# Mutating a minibinder against an Ensifer HTH arsR-type protein

The target was an HTH arsR-type domain-containing protein from an unclassified Ensifer.

Target sequence: MSGWSEDRARDAAQFLQAIAHPTRLLLLLLLTERQLPASKLARAVGVSQPAAFRHLRRLAEVGILSVSSKTTSMTFAIASPETMRVLLEMKAALSAQL

Starting minibinder: MSVEELLDEMEKNGLSFEEAMFNFAMQVAKGEAPEEDAEEFAEAIHERAKEQGLKPRSKESLLRAIKKYLSEFKSGKIKYVNKESQ

This is the structural model for those sequences.
């Protein structure tokens, strides 16, 4: 495996920093199961809808989430199968140790 | 669909005003809505917030938010599903 550049390490750190928040982690765990709008995500994790949307935007800004719109609705999803795989492995490893 | 009709439907689907601006900006980036409607969209949100008794953000601040979101979609900073590519 070739060595990581400084830029790649910086991008990976931003990815991890976005995950390192209790609310964002809970949002991600829900999103590994299905695509959901901010309103349902907010209700599920117990925060206001504006707060959930700000967290979701932060996750989208680092490439973890993608956004889908069908004119008048909007849902969030894990952006790629690679990101999904990382999140699922992290969930499994942390669950086994906790 | 008019700005007012679009915003009505967005609210019926549970979008907040901030989410509506974000969704509108995404539609502009996809070529599904005209960028020229951004000022009218910002004005509509301003008026609805005022009618609801909220302290409304200025039209200029709302327009700035829409343009910021549009820039984020166009630059690829935020990934979105392009309906036309399906």
């Amino acid at each position: 495996m070739s060595g990581w550049s400084e830029d790649r390490a910086r991008d990976a750190a931003q990815f991890l920093q976005a995950i390192a928040h209790p609310t964002r982690l809970l949002l991600l765990l829900l999103l590994t199961e299905r695509q959901l709008p901010a309103s349902k995500l907010a209700r599920a994790v117990g925060v206001s809808q504006p707060a959930a949307f700000r967290h979701l935007r932060r996750l989208a800004e680092v490439g973890i989430l993608s956004v889908s719109s069908k004119t008048t609705s909007m849902t969030f999803a894990i952006a790629s199968p690679e990101t999904m795989r990382v999140l699922l492995e992290m969930k499994a490893a942390l669950s086994a140790q906790l | 669909m008019s700005v007012e009709e679009l915003l009505d439907e967005m609210e019926k689907n549970g979008l907040s005003f901030e989410e509506a601006m974000f969704n509108f900006a995404m539609q502009v980036a996809k070529g599904e809505a005209p960028e020229e409607d951004a000022e009218e969209f910002a004005e509509a949100i301003h008026e609805r917030a005022k009618e609801q008794g909220l302290k409304p953000r200025s039209k200029e601040s709302l327009l700035r938010a829409i343009k910021k979101y549009l820039s984020e979609f166009k630059s690829g900073k935020i990934k979105y599903v392009n309906k036309e590519s399906q």

All structures and outcomes here came from computation, with no affinity measured.

## Variant 1

Changing the binder's Ser16 to Asp and Glu72 to Asp was predicted to stabilize the complex, and this variant became the parent sequence. Loop residue 16 still only grazed the target's Gln49, and now Pro50 too. In helix 4, Asp72 remained near the like charge of target Glu61. A shorter side chain might have eased that repulsion, but neither mutation was tested alone.

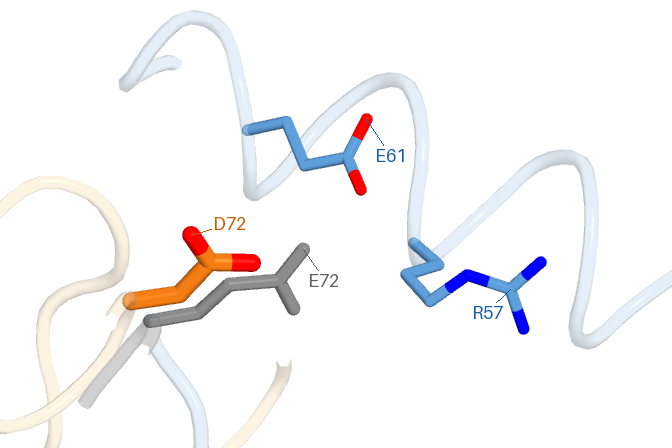
Glu72 to Asp near target Arg57 and Glu61, with the old side chain gray, the new one orange and target residues blue. In every panel, a dashed line is a polar contact in that particular model; the discussion ignores those that don't recur across predictions.

## Variant 2

Lys83 to Leu left computed binding about level, so the parent sequence stayed. The binder's loop lysine had made no steady contact. Leucine rested against target Ser68, but a small polar residue probably offered it little hydrophobic surface.

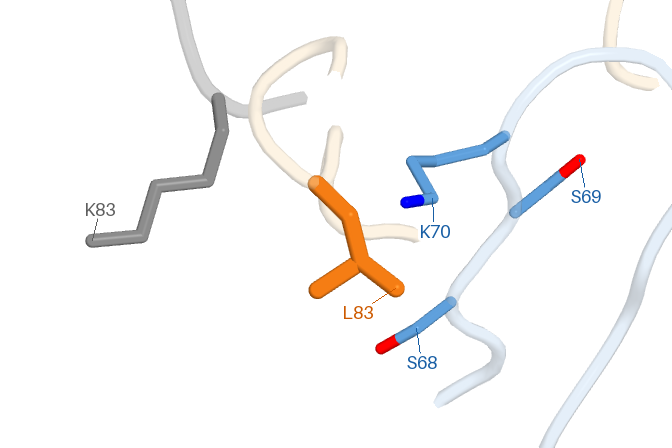
Lys83 to Leu near target Ser68, Ser69 and Lys70, with the old binder laid onto the new pose.

## Variant 3

Phe22 to Met with Gln27 to Arg, both in helix 2, was predicted to be harmless but no better, and was not kept. Methionine preserved the ring's packing against target Phe53, Val67 and Met74, though not Arg57. Arginine retained glutamine's hydrogen bond to the backbone of target Thr71. Each replacement apparently did enough of the old job.

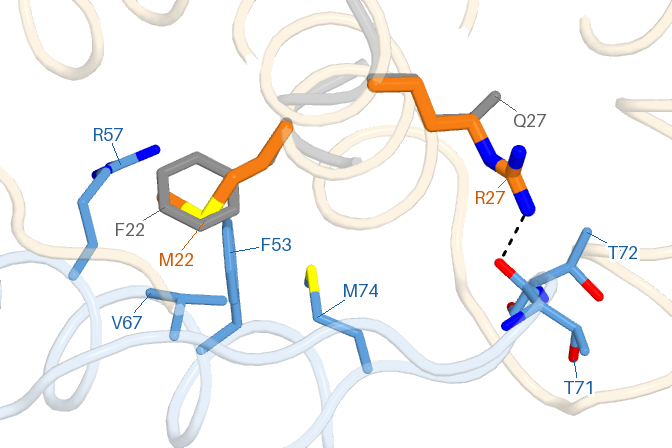
Phe22 to Met and Gln27 to Arg beside target Phe53, Arg57, Val67, Thr71 and Met74.

## Variant 4

With Leu6 to Phe and Asp16 to Phe, computed binding went down, and the parent sequence stood. Glancing contacts became closer packing: Phe6, in helix 1, against target Thr72, and Phe16 against target Gln49 and Pro50. However, binder Asn13 lost its packing and backbone hydrogen bond with target Thr72, so the rings may have displaced their neighbors.

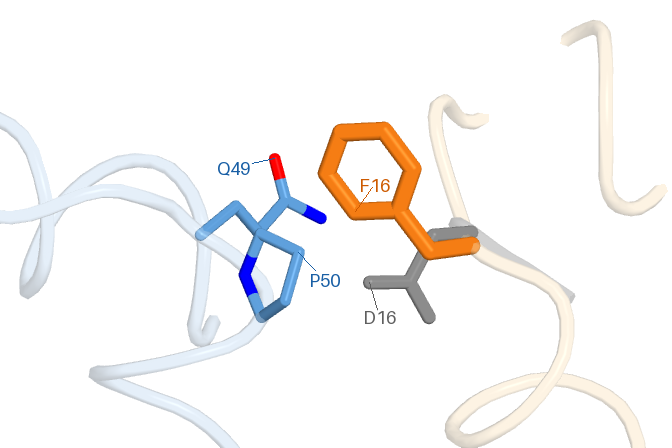
Asp16 to Phe beside target Gln49 and Pro50.

## Variant 5

Asn23 to Gln with Val81 to Leu was predicted to destabilize the complex greatly and was discarded. In helix 2, asparagine had hydrogen-bonded to target Ser69 and the Ser73 backbone; the longer glutamine reached the target's Thr71 backbone and Met74 instead. Loop residue 81 kept its backbone pairing with target Val67 but stopped packing against Ser68. Either enlargement could have spoiled the fit.

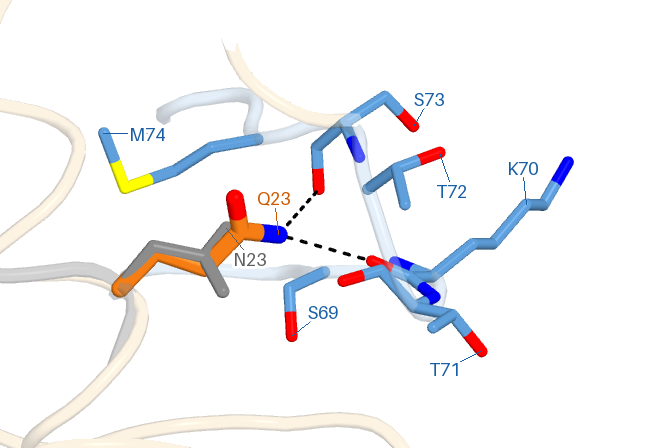
Asn23 to Gln beside the target stretch from Ser69 to Met74.

## Variant 6

Asn13 to Tyr was predicted to be neutral and was not adopted. This helix 1 residue gave up hydrogen bonds to the side chain and backbone of target Thr72 while still packing there, suggesting those bonds were dispensable.

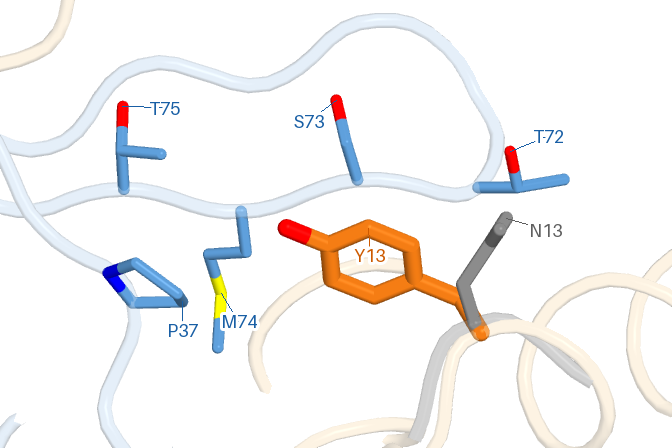
Asn13 to Tyr near target Pro37, Thr72, Ser73 and Met74.

## Variant 7

Computed binding fell sharply with Glu19 to Asn and Lys77 to Ser, and both were dropped. In helix 2, glutamate had hydrogen-bonded to target Gln49 and lain against Phe53 and Met74. The shorter, neutral asparagine kept only Phe53 and bonded to target Arg57 instead. Loop residue 77 lost its packing against target Glu61, so the blame could not be assigned.

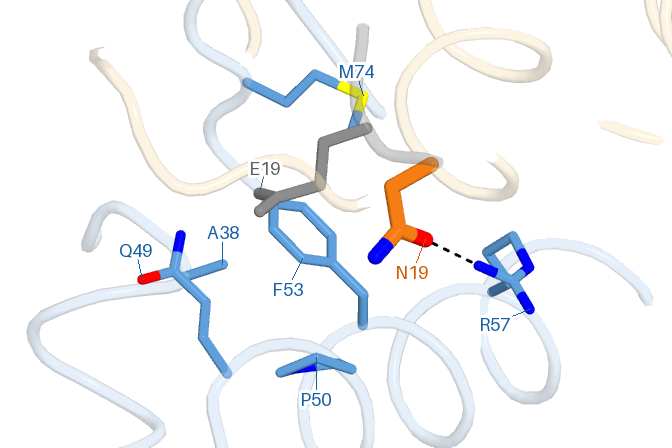
Glu19 to Asn among target Gln49, Phe53, Arg57 and Met74.

## Variant 8

Glu19 to Arg alone was predicted to be very harmful, leaving the parent sequence in place. Arginine kept glutamate's contacts with target Gln49, Phe53 and Met74, but binder Gly14 lost its backbone hydrogen bond to Gln49, and binder Asn13 loosened from target Thr72. Glutamate's charge or size therefore seemed to matter beyond which residues it touched.

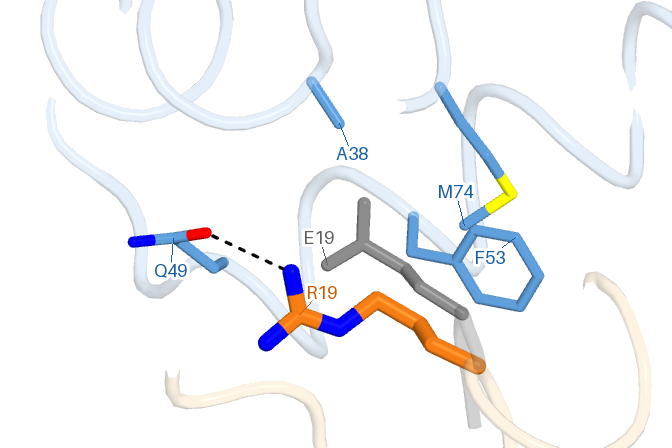
Glu19 to Arg near target Ala38, Gln49, Phe53 and Met74.

## Variant 9

Glu9 to Pro with Met26 to Thr was predicted to destabilize the complex and was set aside. Residue 9 lost most of its contact with target Thr72, as did its helix 1 neighbors. In helix 2, methionine had spanned target Val67, Ser69 and Met74, whereas threonine reached only Met74. Helix distortion by proline, reduced packing, or both could have been responsible.

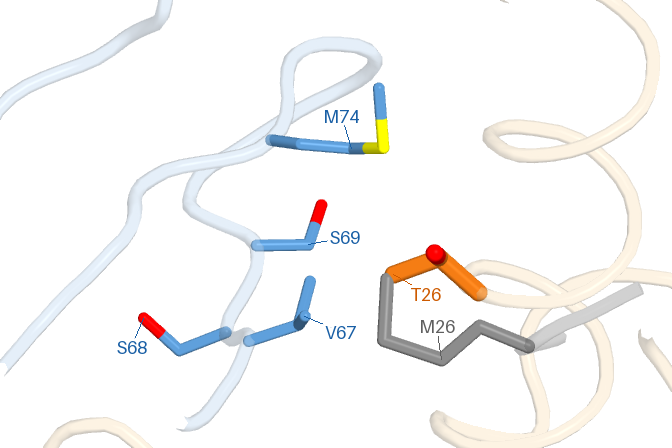
Met26 to Thr facing target Val67, Ser68, Ser69 and Met74.

## Variant 10

Gln27 to Asn with Asp72 to Lys barely moved computed binding, and neither was retained. Asn27 kept the hydrogen bond to the target's Thr71 backbone and added another to Ser69. Lys72 replaced repulsion with a salt bridge to target Glu61, but binder Lys68 lost its own bridge to that residue, perhaps cancelling the benefit.

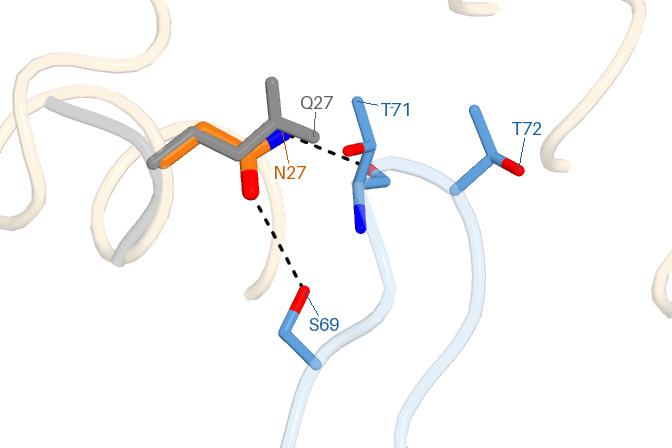
Gln27 to Asn beside target Ser69, Thr71 and Thr72.

## Variant 11

Leu15 to Gln was predicted to be helpful and joined Asp16 and Asp72 in the new parent sequence. The loop leucine had only brushed target Gln49 and Thr72, whereas glutamine's amide hydrogen-bonded to the Thr72 backbone. Binder Glu18 also traded packing on target Phe53 for a salt bridge with Arg57, while binder Asn23 lost its bond to target Ser69. That salt bridge had appeared in poorer variants too, making the glutamine's bond the likelier explanation.

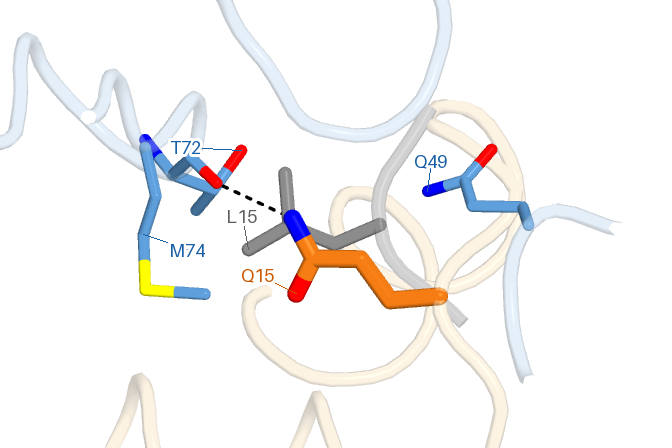
Leu15 to Gln near target Gln49, Thr72 and Met74.

## Variant 12

Phe22 to Gln with Lys77 to Arg was predicted to be severely harmful and was rejected. No reliable bound arrangement emerged, so new contacts could not be read. Lys77 had only skimmed the target by this stage, while Phe22 had sat against target Phe53, Arg57, Val67 and Met74. Placing a polar amide on that largely hydrophobic patch was the more plausible cause, though it was not isolated.

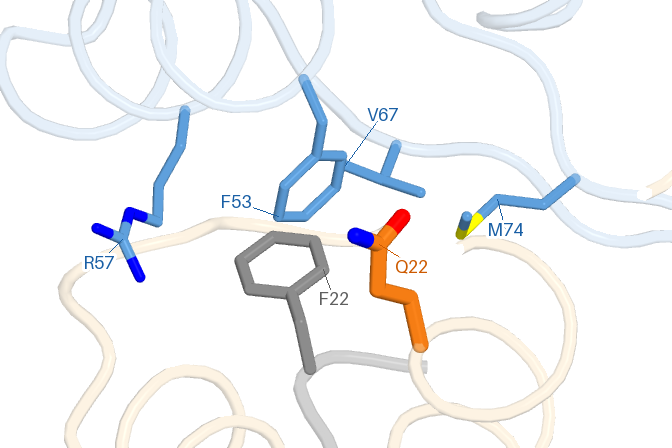
Phe22 to Gln with target Phe53, Arg57, Val67 and Met74.

## Variant 13

Asn23 to Pro sent computed binding far down, and the parent sequence was kept. Asparagine had bonded to the target's Thr72 backbone and packed against Met74. The variant could not be placed confidently on the target. Proline cannot donate a hydrogen bond, and it may also have kinked helix 2.

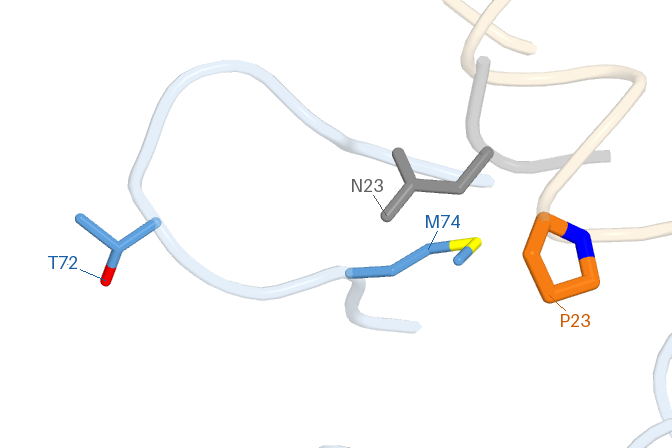
Asn23 to Pro with target Thr72 and Met74.

## Variant 14

Glu39 to Lys was predicted to be harmless, with no gain to carry forward. Neither side chain at this helix 3 position touched the target steadily, which probably explained why reversing the charge mattered so little.

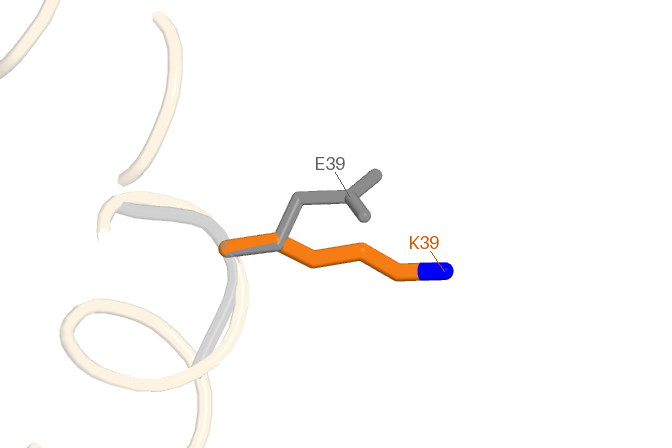
Glu39 to Lys, with no target residue close enough to be drawn.

## Variant 15

Computed binding held roughly steady with Asn13 to Ser, and the parent sequence remained. Asparagine's hydrogen bonds to target Thr72 and Gln49 gave way to a faint contact with Gln49. As with tyrosine, a well-connected residue appeared replaceable.

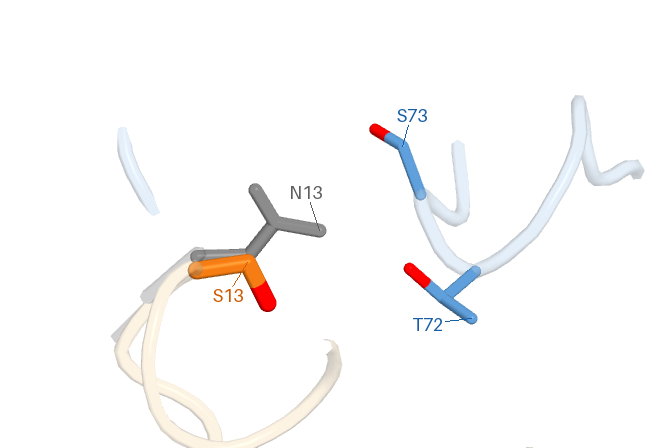
Asn13 to Ser near target Thr72 and Ser73.

## Variant 16

Glu19 to Phe was predicted to destabilize the complex strongly and was not kept. The ring packed against target Phe53 and Met74 but could not hydrogen-bond to Gln49. Binder Asn13, Gln15 and Asn23 also lost bonds to target Thr72. Hydrophobic contact alone apparently could not substitute for glutamate.

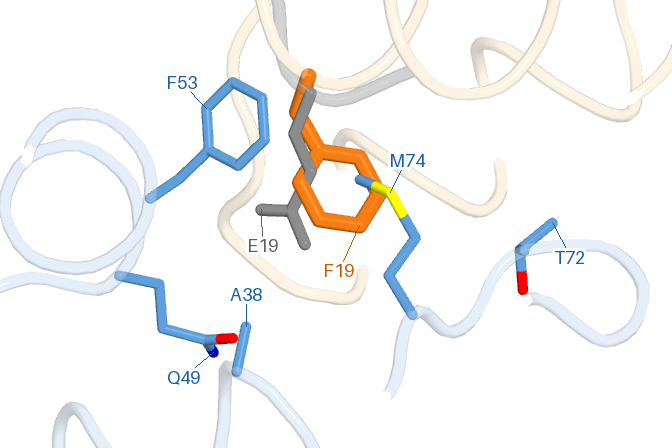
Glu19 to Phe among target Gln49, Phe53, Thr72 and Met74.

## Variant 17

Glu19 to Arg, now alongside Gln15, was again predicted to be very harmful and was discarded. This time no dependable model of the complex emerged to compare with glutamate's contacts at target Gln49, Phe53 and Met74. Every replacement tried here had removed the negative charge, which may have suited a surface bearing target Arg57.

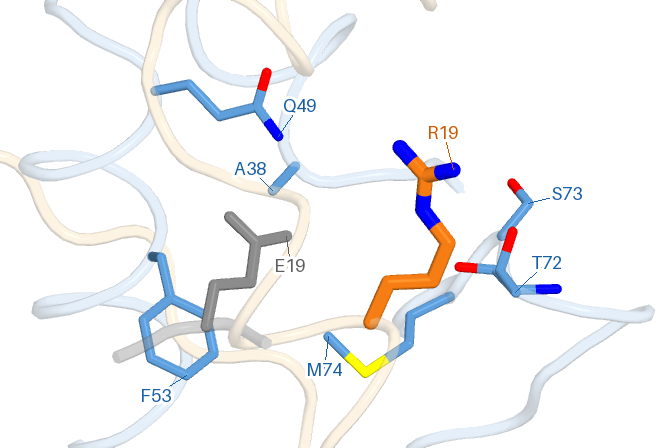
Glu19 to Arg near target Gln49, Phe53 and Met74, with the variant laid onto the earlier design's pose.

## The final design and what the target favored

Variant 11 was the best overall, carrying Leu15 to Gln, Ser16 to Asp and Glu72 to Asp. Its interface was modelled confidently, and its computed binding was far above that of the starting design.

Final sequence: MSVEELLDEMEKNGQDFEEAMFNFAMQVAKGEAPEEDAEEFAEAIHERAKEQGLKPRSKESLLRAIKKYLSDFKSGKIKYVNKESQ

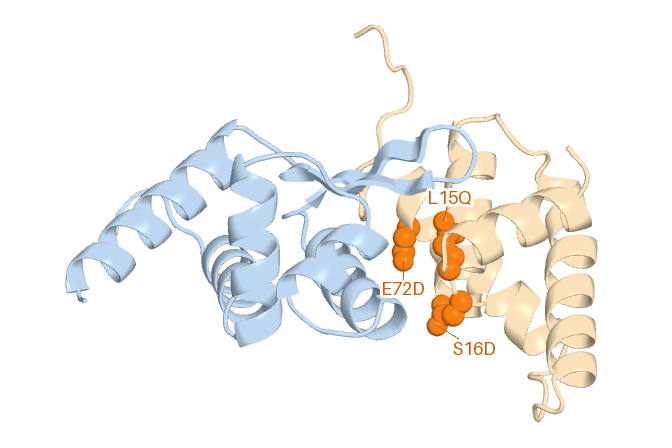
The whole final complex, with the target pale blue, the binder pale orange and side chains that differ from the start as orange spheres.

The predictions favored an interface centered on binder helix 2, with glutamate at 19 meeting target Gln49, Phe53 and Met74. Paired mutations suggested a sizeable hydrophobic residue at 22 and a long one at 26 to cover target Val67 and Met74. Asparagine at 23 and glutamine at 15 supplied hydrogen bonds to the target's Thr72 backbone. Binder Lys79 and Val81 paired backbone to backbone with the target strand at Val67, although their importance was not separately tested.

Binder positions 13, 27, 39 and 83 tolerated the changes tried, and Asp16 and Asp72 were favored as a pair. The clearest things to avoid, by these predictions, were replacing Glu19 and putting proline at 23. Less certainly, the predictions disfavored aromatic bulk at 6 and 16, proline at 9, a polar residue at 22, a short one at 26, and longer side chains at 23 and 81.